Client: An asparagine sits among the leucines, isoleucine and methionine of one helix on my target, a bacterial protein annotated as calcineurin. What does a nanobody need to fit there?

The target is: MTYVISDLHGYPLEKLKKLLKKATFSSDDFLYILGDIIDRNGDGGVEILLWLLEQVNVQLILGNHEAMLLSCDFVFDEITEDSINAISSEKIELLNNYMLNGGNATLKALRNLPKNTQQDILDYLRDCPLYEAVTASEKDFILVHSGFNNFNKNKKIRDYSSDDLLWARPELDDKYYDDITTVFGHTPTFSYGEEYKGKIIKTSTWIDIDCGAAYGNEPILLRLDDYKEFKLQL

The starting nanobody is: QVQLQESGGGLVQPGGSLRLSCAASGFLFRIVYQSWVRQAPGEGREWVSSIIWRSGNTYYADSVKGRFTIARDNVKNTLYLLMDSLKSDDTAVYYCARSILLDFDLSWGQGTQVTVSS

The two are predicted to dock like this:
């Protein structure tokens, strides 16, 4: 069976494993994480990234936070007085913006890893897709981090820019493709109204599964085959 | 532990000038990266300017380049932001921040309000 979850932002790996066990997730199943594992909370999601390196049935879809980390990968080069003085204004701006987005938690945790492990994680992230098309129980889905900026029903998904796929914030009334359901995170569902706090939003064309784990809500694991939801009791 | 206190905010007319100060107390500087960050009402935080302690190299966001100047007084252990040609878009709470690039520790001040209004 096919499962999705999103926007874990440093959610504890132990709790993620308990959630997967509650759903009876096995080696015959597949999990897609719709981006934003890292930053903000805990160890910045680094223990989940290390776990992902060893999973054959779990795939990360790149989120805007992983893209920001990759844009700042120069910080893992050797730090010297000369290299610090050579940092361009563009790189300084990228780093400051990333740290303002909770990136310091992830950077601290990665700094504490062996250099080859840091590079293994960065290489994993560089290879993550921006989207995936999947079929679960004869239903077709597009899995993407945020939805689509500049949506056009006649535009192929491969023709969107990375920014269009990473930084979208759809309105509640927006429509996407008619013949395939788009599943995404990035915009916490409580931002559409208090009545949505801690809940998935499903429309005729899309599903938002970001329940606001970064803000203290429990994430929801969604099984695409039957839309069954799984959540840890607190 | 580093403690940061901003001051010098206030109400100013468009085209006016202000000087913000950030007084620091604590340990001696090593590899220190100091910044000004601002947050407008209902917005996220926005990086404004940075200075590297040893080299004195300065960096500015495009939105403030040519209008703002970051400076440091080593005798007073004080960071400044000289703001000229202020616009309504510059209305925000301004924070100073300090980072040690080796371990990504981040220290924040309490903030000072800047309001640009006619």
């Amino acid at each position: 069976m096919t499962y999705v979850i999103s926007d874990l932002h440093g959610y504890p790996l132990e709790k993620l494993k308990k959630l997967l066990k509650k759903a009876t997730f096995s080696s015959d199943d597949f999990l897609y994480i719709l981006g934003d594992i890292i930053d903000r909370n805990g160890d910045g999601g680094v223990e989940i990234l290390l776990w992902l390196l060893e999973q054959v049935n779990v795939q990360l879809i790149l989120g805007n936070h992983e893209a920001m980390l990759l844009s700042c990968d120069f910080v893992f080069d050797e730090i010297t007085e000369d290299s610090i003085n050579a940092i361009s204004s563009e790189k300084i701006e990228l780093l400051n913006n990333y740290m303002l987005n909770g990136g310091n938690a992830t950077l601290k945790a990665l700094r504490n890893l062996p250099k080859n492990t840091q590079q293994d994680i960065l290489d994993y992230l560089r290879d993550c897709p921006l989207y995936e098309a999947v079929t679960a129980s004869e239903k077709d889905f597009i899995l993407v981090h945020s939805g689509f900026n500049n949506f056009n029903k006649n535009k192929k998904i491969r023709d969107y820019s990375s920014d269009d796929l990473l930084w979208a914030r759809p309105e509640l009334d927006d429509k996407y493709y008619d013949d395939i359901t788009t599943v995404f995170g990035h915009t916490p569902t409580f931002s559409y109204g208090e009545e949505y706090k801690g809940k998935i939003i499903k429309t005729s064309t899309w599903i938002d599964i970001d329940c606001g784990a970064a803000y203290g809500n429990e994430p929801i694991l969604l099984r695409l085959d039957d839309y069954k939801e799984f959540k840890l009791q607190l | 532990q580093v403690q940061l206190q901003e001051s010098g905010g206030g109400l100013v007319q468009p085209g006016g000038s202000l000087r913000l100060s950030c007084a620091a107390s604590g340990f001696l500087f090593r590899i220190v990266y100091q910044s000004w960050v601002r947050q407008a009402p209902g917005e996220g935080r926005e990086w404004v300017s940075s200075i590297i302690w040893r080299s004195g190299n300065t960096y500015y966001a495009d939105s403030v380049k040519g209008r703002f100047t970051i400076a440091r007084d080593n005798v007073k252990n004080t960071l400044y932001l000289l703001m000229d040609s202020l616009k309504s878009d510059d209305t925000a709470v301004y924070y100073c921040a300090r980072s040690i690039l080796l371990d990504f520790d981040l220290s924040w001040g309490q903030g000072t309000q800047v309001t640009v209004s006619s």

Consultant: That is the target's N96, and in the starting design the binder's Y33 hydrogen-bonds to it. The nanobody's framework lies against this helix, while its CDR2 and CDR3 loops reach the surfaces nearby. Every structure and binding change here is a computed prediction, unconfirmed by measurement. Numbering runs sequentially along each chain, with no antibody scheme.

Client: Does L to Y at position 106, in the binder's CDR3, leave the target bound more firmly?

Consultant: No, less firmly, by prediction. L106 only grazes the target's M99, and with tyrosine there is no reliable model of the complex, so the contacts can't say why. Leucine stays.

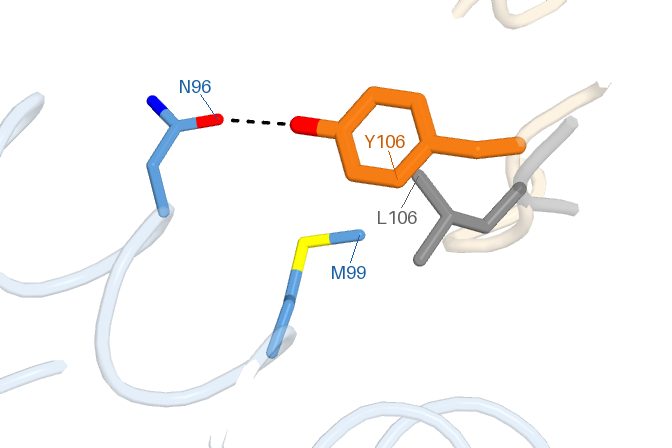
L to Y at position 106, with the old side chain gray, the new one orange and the target's N96 and M99 blue. These views use one predicted model apiece and draw its polar contacts as dashes; the text goes by what most predictions agree on, which may be fewer bonds.

Client: What do L to N at position 101 and D to T at position 103 together do to the strength of the complex?

Consultant: They are predicted to weaken it. In CDR3, L101 rests on the target's I84, while D103 hardly reaches the target's K108. The edited binder has no dependable placement. Losing a hydrophobic contact could be the cost, but the edits can't be separated, and neither is kept.

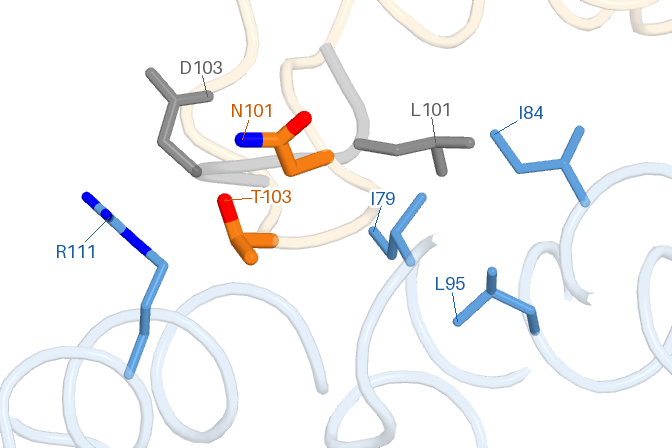
L to N at position 101 and D to T at position 103, with the target's I79, I84, L95 and R111.

Client: Does F to G at position 104 make this a weaker binder?

Consultant: Yes, a far weaker one in the prediction. This CDR3 ring nestles among the target's V75, L107, K108 and R111. Glycine gives no trustworthy structure, but it presumably leaves that pocket empty and loosens the loop. The start remains the best design so far.

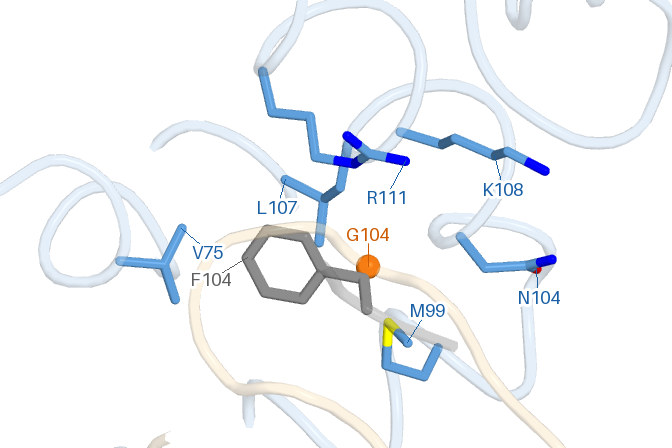
F to G at position 104, with the target's V75, L107, K108 and R111.

Client: Gain, loss or no change from S to I at position 99?

Consultant: A large predicted gain. The binder's serine, at the start of CDR3, only brushes the target's M99, whereas isoleucine packs against it. A branched hydrocarbon probably suits methionine better than a small hydroxyl does. Elsewhere, the binder's Y59 picks up the target's I87 and S88, and its L102 leaves the target's I79. This becomes the best design so far.

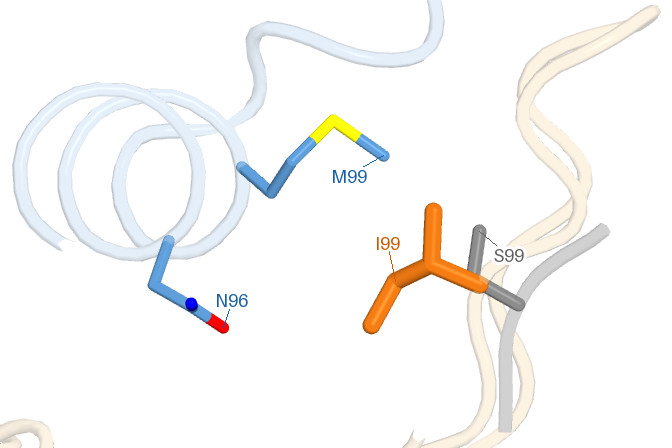
S to I at position 99, with the target's N96 and M99.

Client: I'm curious whether S to N at position 50, with N to F at position 57, holds the target more firmly than that.

Consultant: No, the modelled hold is much less firm. Both sit in CDR2. Position 50 still hydrogen-bonds to the target's N96, but position 57 trades a bond to the backbone of the target's N85 for simple packing. The binder's Y33 replaces its S35 as a partner for N96, and packing by its W47 and Y59 on the target's I92 and I87 is lost. That suggests a disturbed polar network, though neither edit can be singled out. Both are dropped.

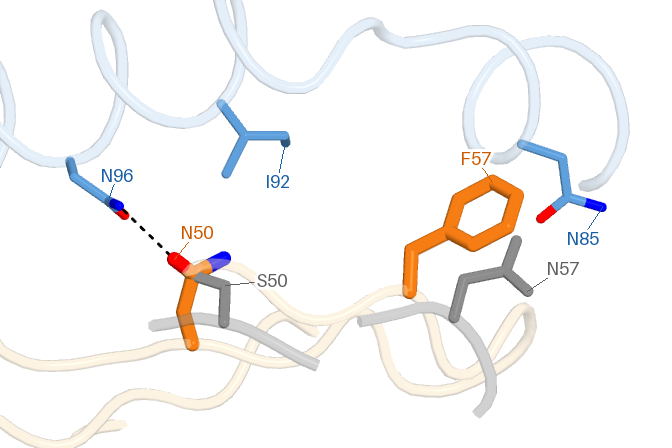
S to N at position 50 and N to F at position 57, with the target's N85, I92 and N96.

Client: What does D to F at position 103 do to the complex?

Consultant: It weakens the computed binding. Either side chain only skims the target's K108, and the binder's F104 even gains contact with that lysine, so the contacts don't explain the loss. Aspartate stays.

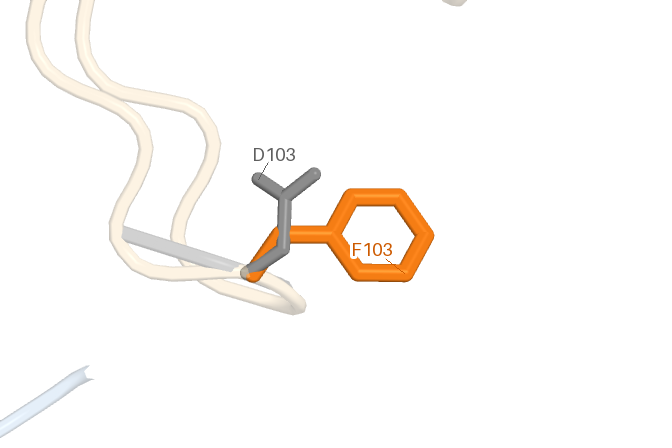
D to F at position 103, with no target residue near enough to draw.

Client: Is the binder weaker with Y to S at position 33 and S to L at position 50?

Consultant: Yes, it is predicted to be much weaker. Y33, in CDR1, lies against the target's L95 and N96, and the binder's S50 hydrogen-bonds to that same asparagine. No convincing complex emerges after the edits. Removing the ring, removing the hydroxyl at 50, or both could be responsible, and neither edit goes forward.

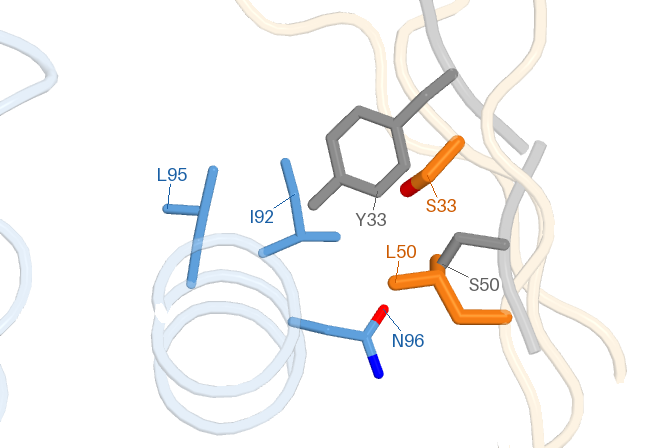
Y to S at position 33 and S to L at position 50, with the target's I92, L95 and N96.

Client: Gain, loss or no change from S to Y at position 50 alone?

Consultant: A large predicted loss, and the binder can't be placed with confidence. Serine bonds to the target's N96 from what is probably a tight space. That would fit asparagine and leucine too, although each comes with a second edit. Serine stays.

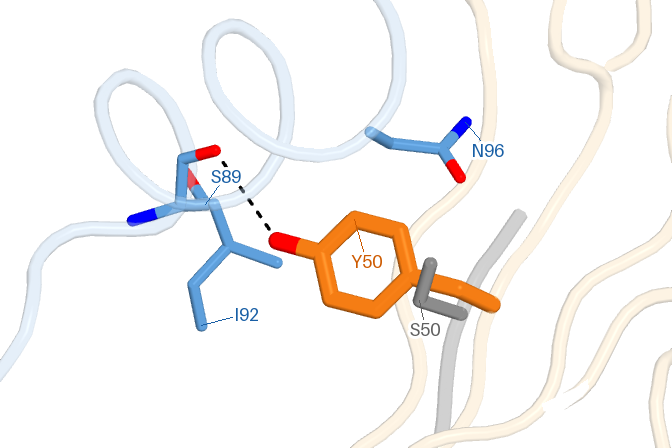
S to Y at position 50, with the target's S89, I92 and N96.

Client: Does L to V at position 106 give a firmer hold?

Consultant: No, the expected hold is about as firm. In the best design so far, L106 leans on the target's M99. Valine meets the target's N104 instead, and the binder's I99 loses its contact with M99. The changes seem to balance, and leucine is retained.

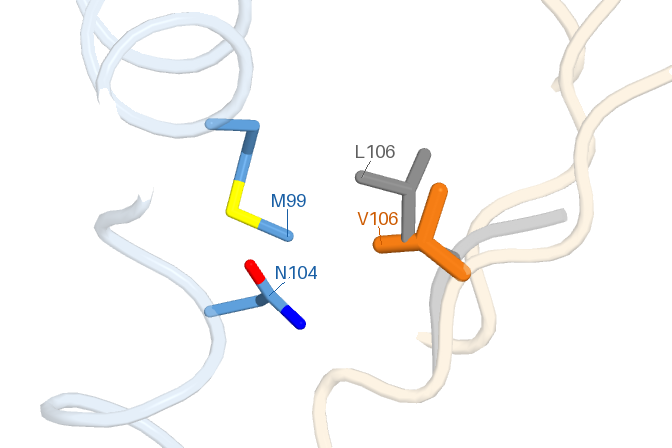
L to V at position 106, with the target's M99 and N104.

Client: How does I to F at position 31 affect the strength of the complex?

Consultant: It strengthens it in the model. This CDR1 isoleucine touches the target's I79, T80 and I84. Phenylalanine keeps those and adds the target's E81, so the broader ring likely covers the patch better. The binder's R30 also gains a salt bridge to E81, and its L101 a backbone hydrogen bond to the target's R111, though its Y59 stops packing against the target's I87. With I99 and F31, this is now the best design so far.

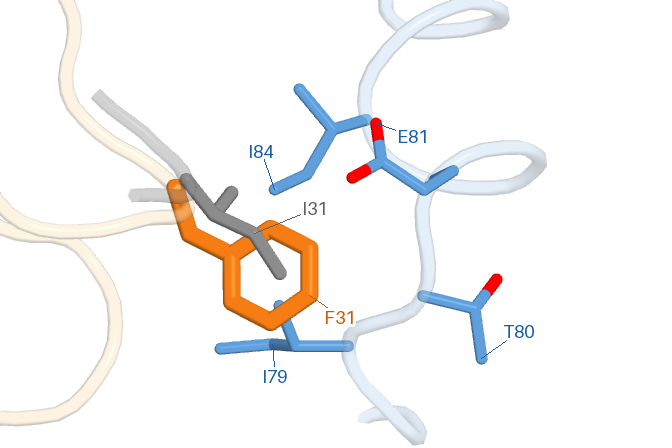
I to F at position 31, with the target's I79, T80, E81 and I84.

Client: On this new background, does L to Y at position 106 make a weaker binder?

Consultant: Not weaker, just about equivalent by prediction. Both side chains lie against the target's M99 and N104. Salt bridges from the binder's R54 and D105 to the target's E81 and K108 disappear with no clear net cost. The edit isn't kept, but its different result in the starting design suggests that its surroundings matter.

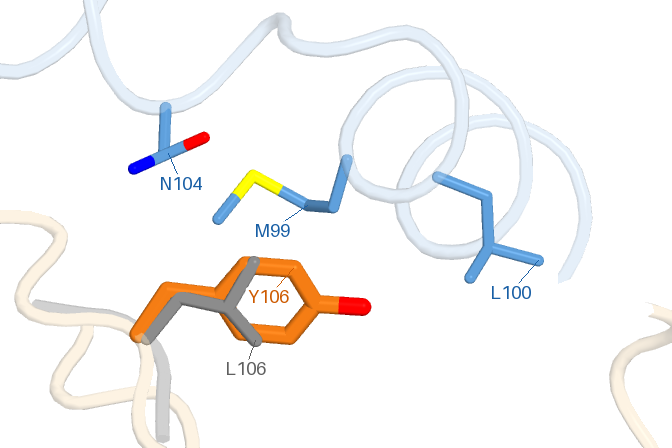
L to Y at position 106, with the target's M99, L100 and N104.

Client: Gain, loss or no change from Y to E at position 59 with L to Y at position 101?

Consultant: A heavy computed loss. Y59, in CDR2, hydrogen-bonds to the backbone of the target's I87 and covers its S88, S89 and I92. The binder's L101 touches the target's I84 and bonds through its backbone to the target's R111. With no reliable new structure, I can only infer that glutamate is a poor substitute for the ring, or that tyrosine crowds position 101. Both edits are set aside.

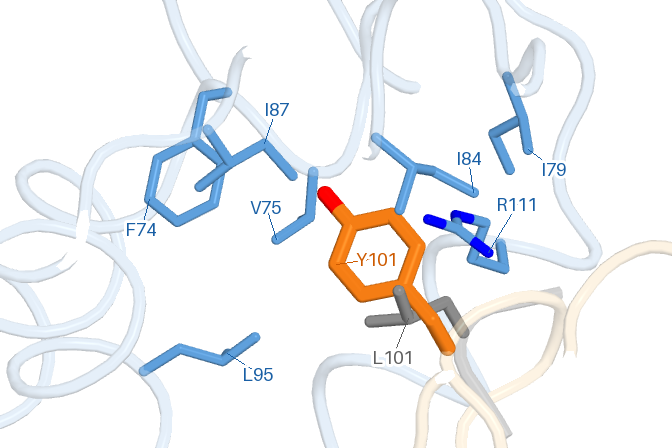
L to Y at position 101, with the target's V75, I79, I84, L95 and R111.

Client: Is the target bound more firmly after D to W at position 105?

Consultant: No, less firmly, the prediction says. This CDR3 aspartate forms a salt bridge with the target's K108, while tryptophan merely rests against it. Lost charge pairing may contribute, but the bridge also vanishes in a design that holds level, so tryptophan's bulk may matter too. Aspartate stays.

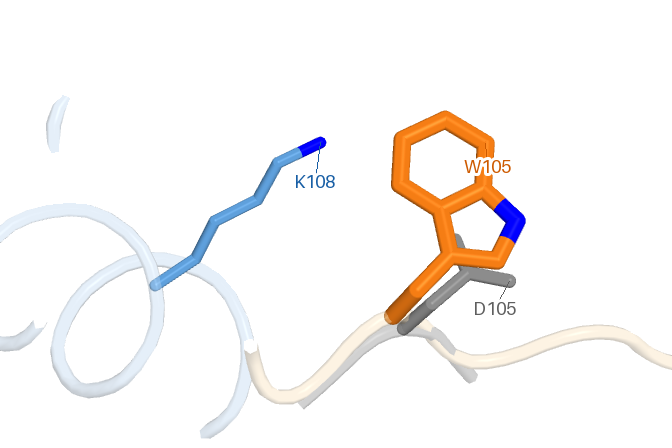
D to W at position 105, with the target's K108.

Client: What does F to L at position 104 do to binding strength?

Consultant: It is predicted to weaken it sharply. Here F104 contacts the target's V75, L107 and R111. Leucine reaches the target's L107, K108 and R111 but misses V75. Taken with glycine, this suggests that the pocket needs the ring's full size and reach. Phenylalanine stays.

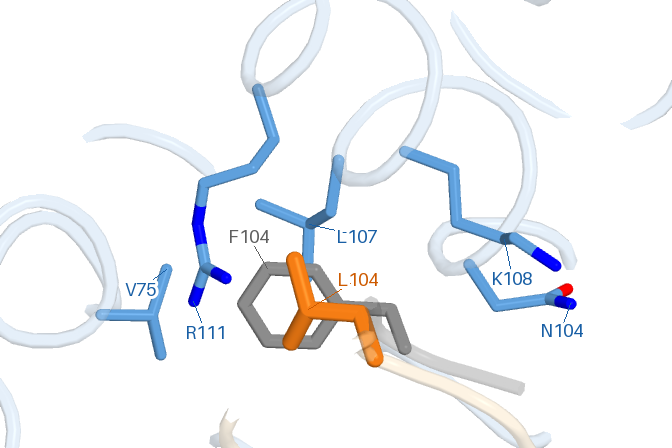
F to L at position 104, with the target's V75, L107, K108 and R111.

Client: Would Y to T at position 33 make the binder weaker?

Consultant: Yes, weaker as modelled. Tyrosine packs against the target's L95 and N96, whereas threonine just grazes the target's I92. A small polar side chain apparently gives up that packing and offers little in return. The edit is dropped.

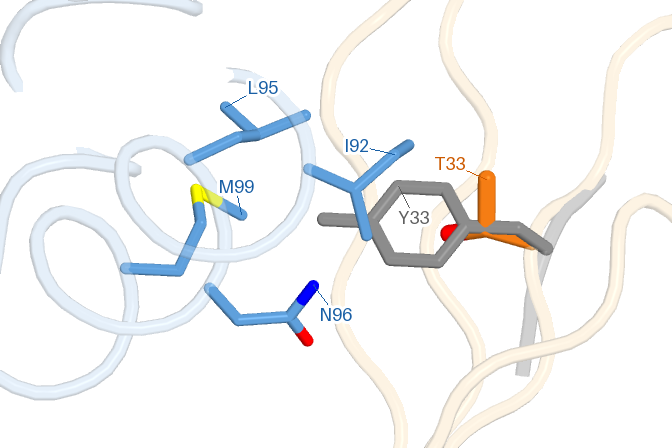
Y to T at position 33, with the target's I92, L95 and N96.

Client: Gain, loss or no change from Y to I at position 33 with L to Y at position 106?

Consultant: A large predicted gain, and both edits are kept. The binder's I33 only brushes the target's I92 and L95, and its Y106 keeps leucine's contacts with the target's M99 and N104. The binder's I99 now reaches the target's L95, while its W47 loses the target's I92 and its D105 loses the salt bridge. Since Y106 alone changes little on this background, the gain probably comes from I33 or from the pairing. Isoleucine, more hydrophobic than threonine or serine and smaller than tyrosine, may let its neighbors settle closer, though the contacts hardly explain so large an effect.

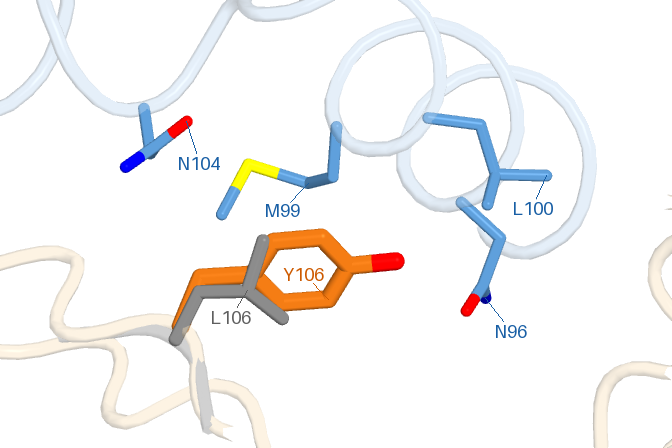
L to Y at position 106, with the target's N96, M99, L100 and N104.

Client: Which design is best overall?

Consultant: That one, which is predicted to bind far better than the start. It carries I to F at position 31, Y to I at position 33, S to I at position 99 and L to Y at position 106.

Its sequence is: QVQLQESGGGLVQPGGSLRLSCAASGFLFRFVIQSWVRQAPGEGREWVSSIIWRSGNTYYADSVKGRFTIARDNVKNTLYLLMDSLKSDDTAVYYCARIILLDFDYSWGQGTQVTVSS

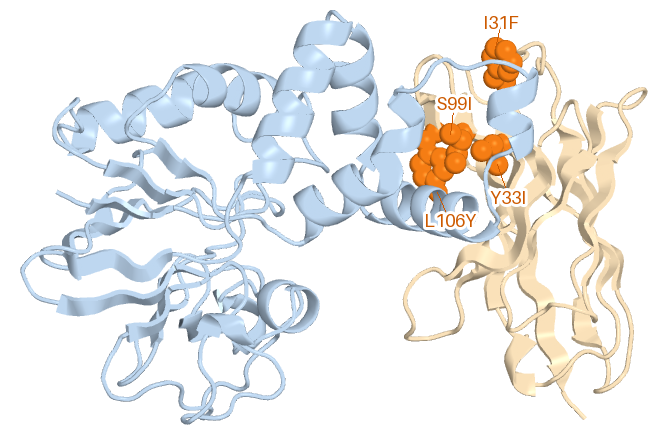
The whole final complex, with the target pale blue, the binder pale orange and the side chains that differ from the start as orange spheres.

Client: So what does this target want from a binder?

Consultant: The predictions favor well-fitted hydrophobic side chains around a small polar center. On the binder, that means phenylalanine at 104 for the target's V75 and L107 pocket, isoleucine at 99 for its L95 and M99, and phenylalanine at 31 for its I79 to I84 patch. Isoleucine at 33 does well alongside tyrosine at 106, a fairly tolerant position once I99 is present.

At the center, the binder's S35 and S50 hydrogen-bond to the target's N96. The favored design also keeps its N57 and Y59 bonded to the target's backbone, its L101 on the target's I84, and its framework V37, R45 and W108 around the target's L100, though no edit isolates these.

The predictions argue against bulk at binder position 50, a smaller side chain at 104, a small polar one at 33, and large aromatics in place of the aspartates at 103 and 105.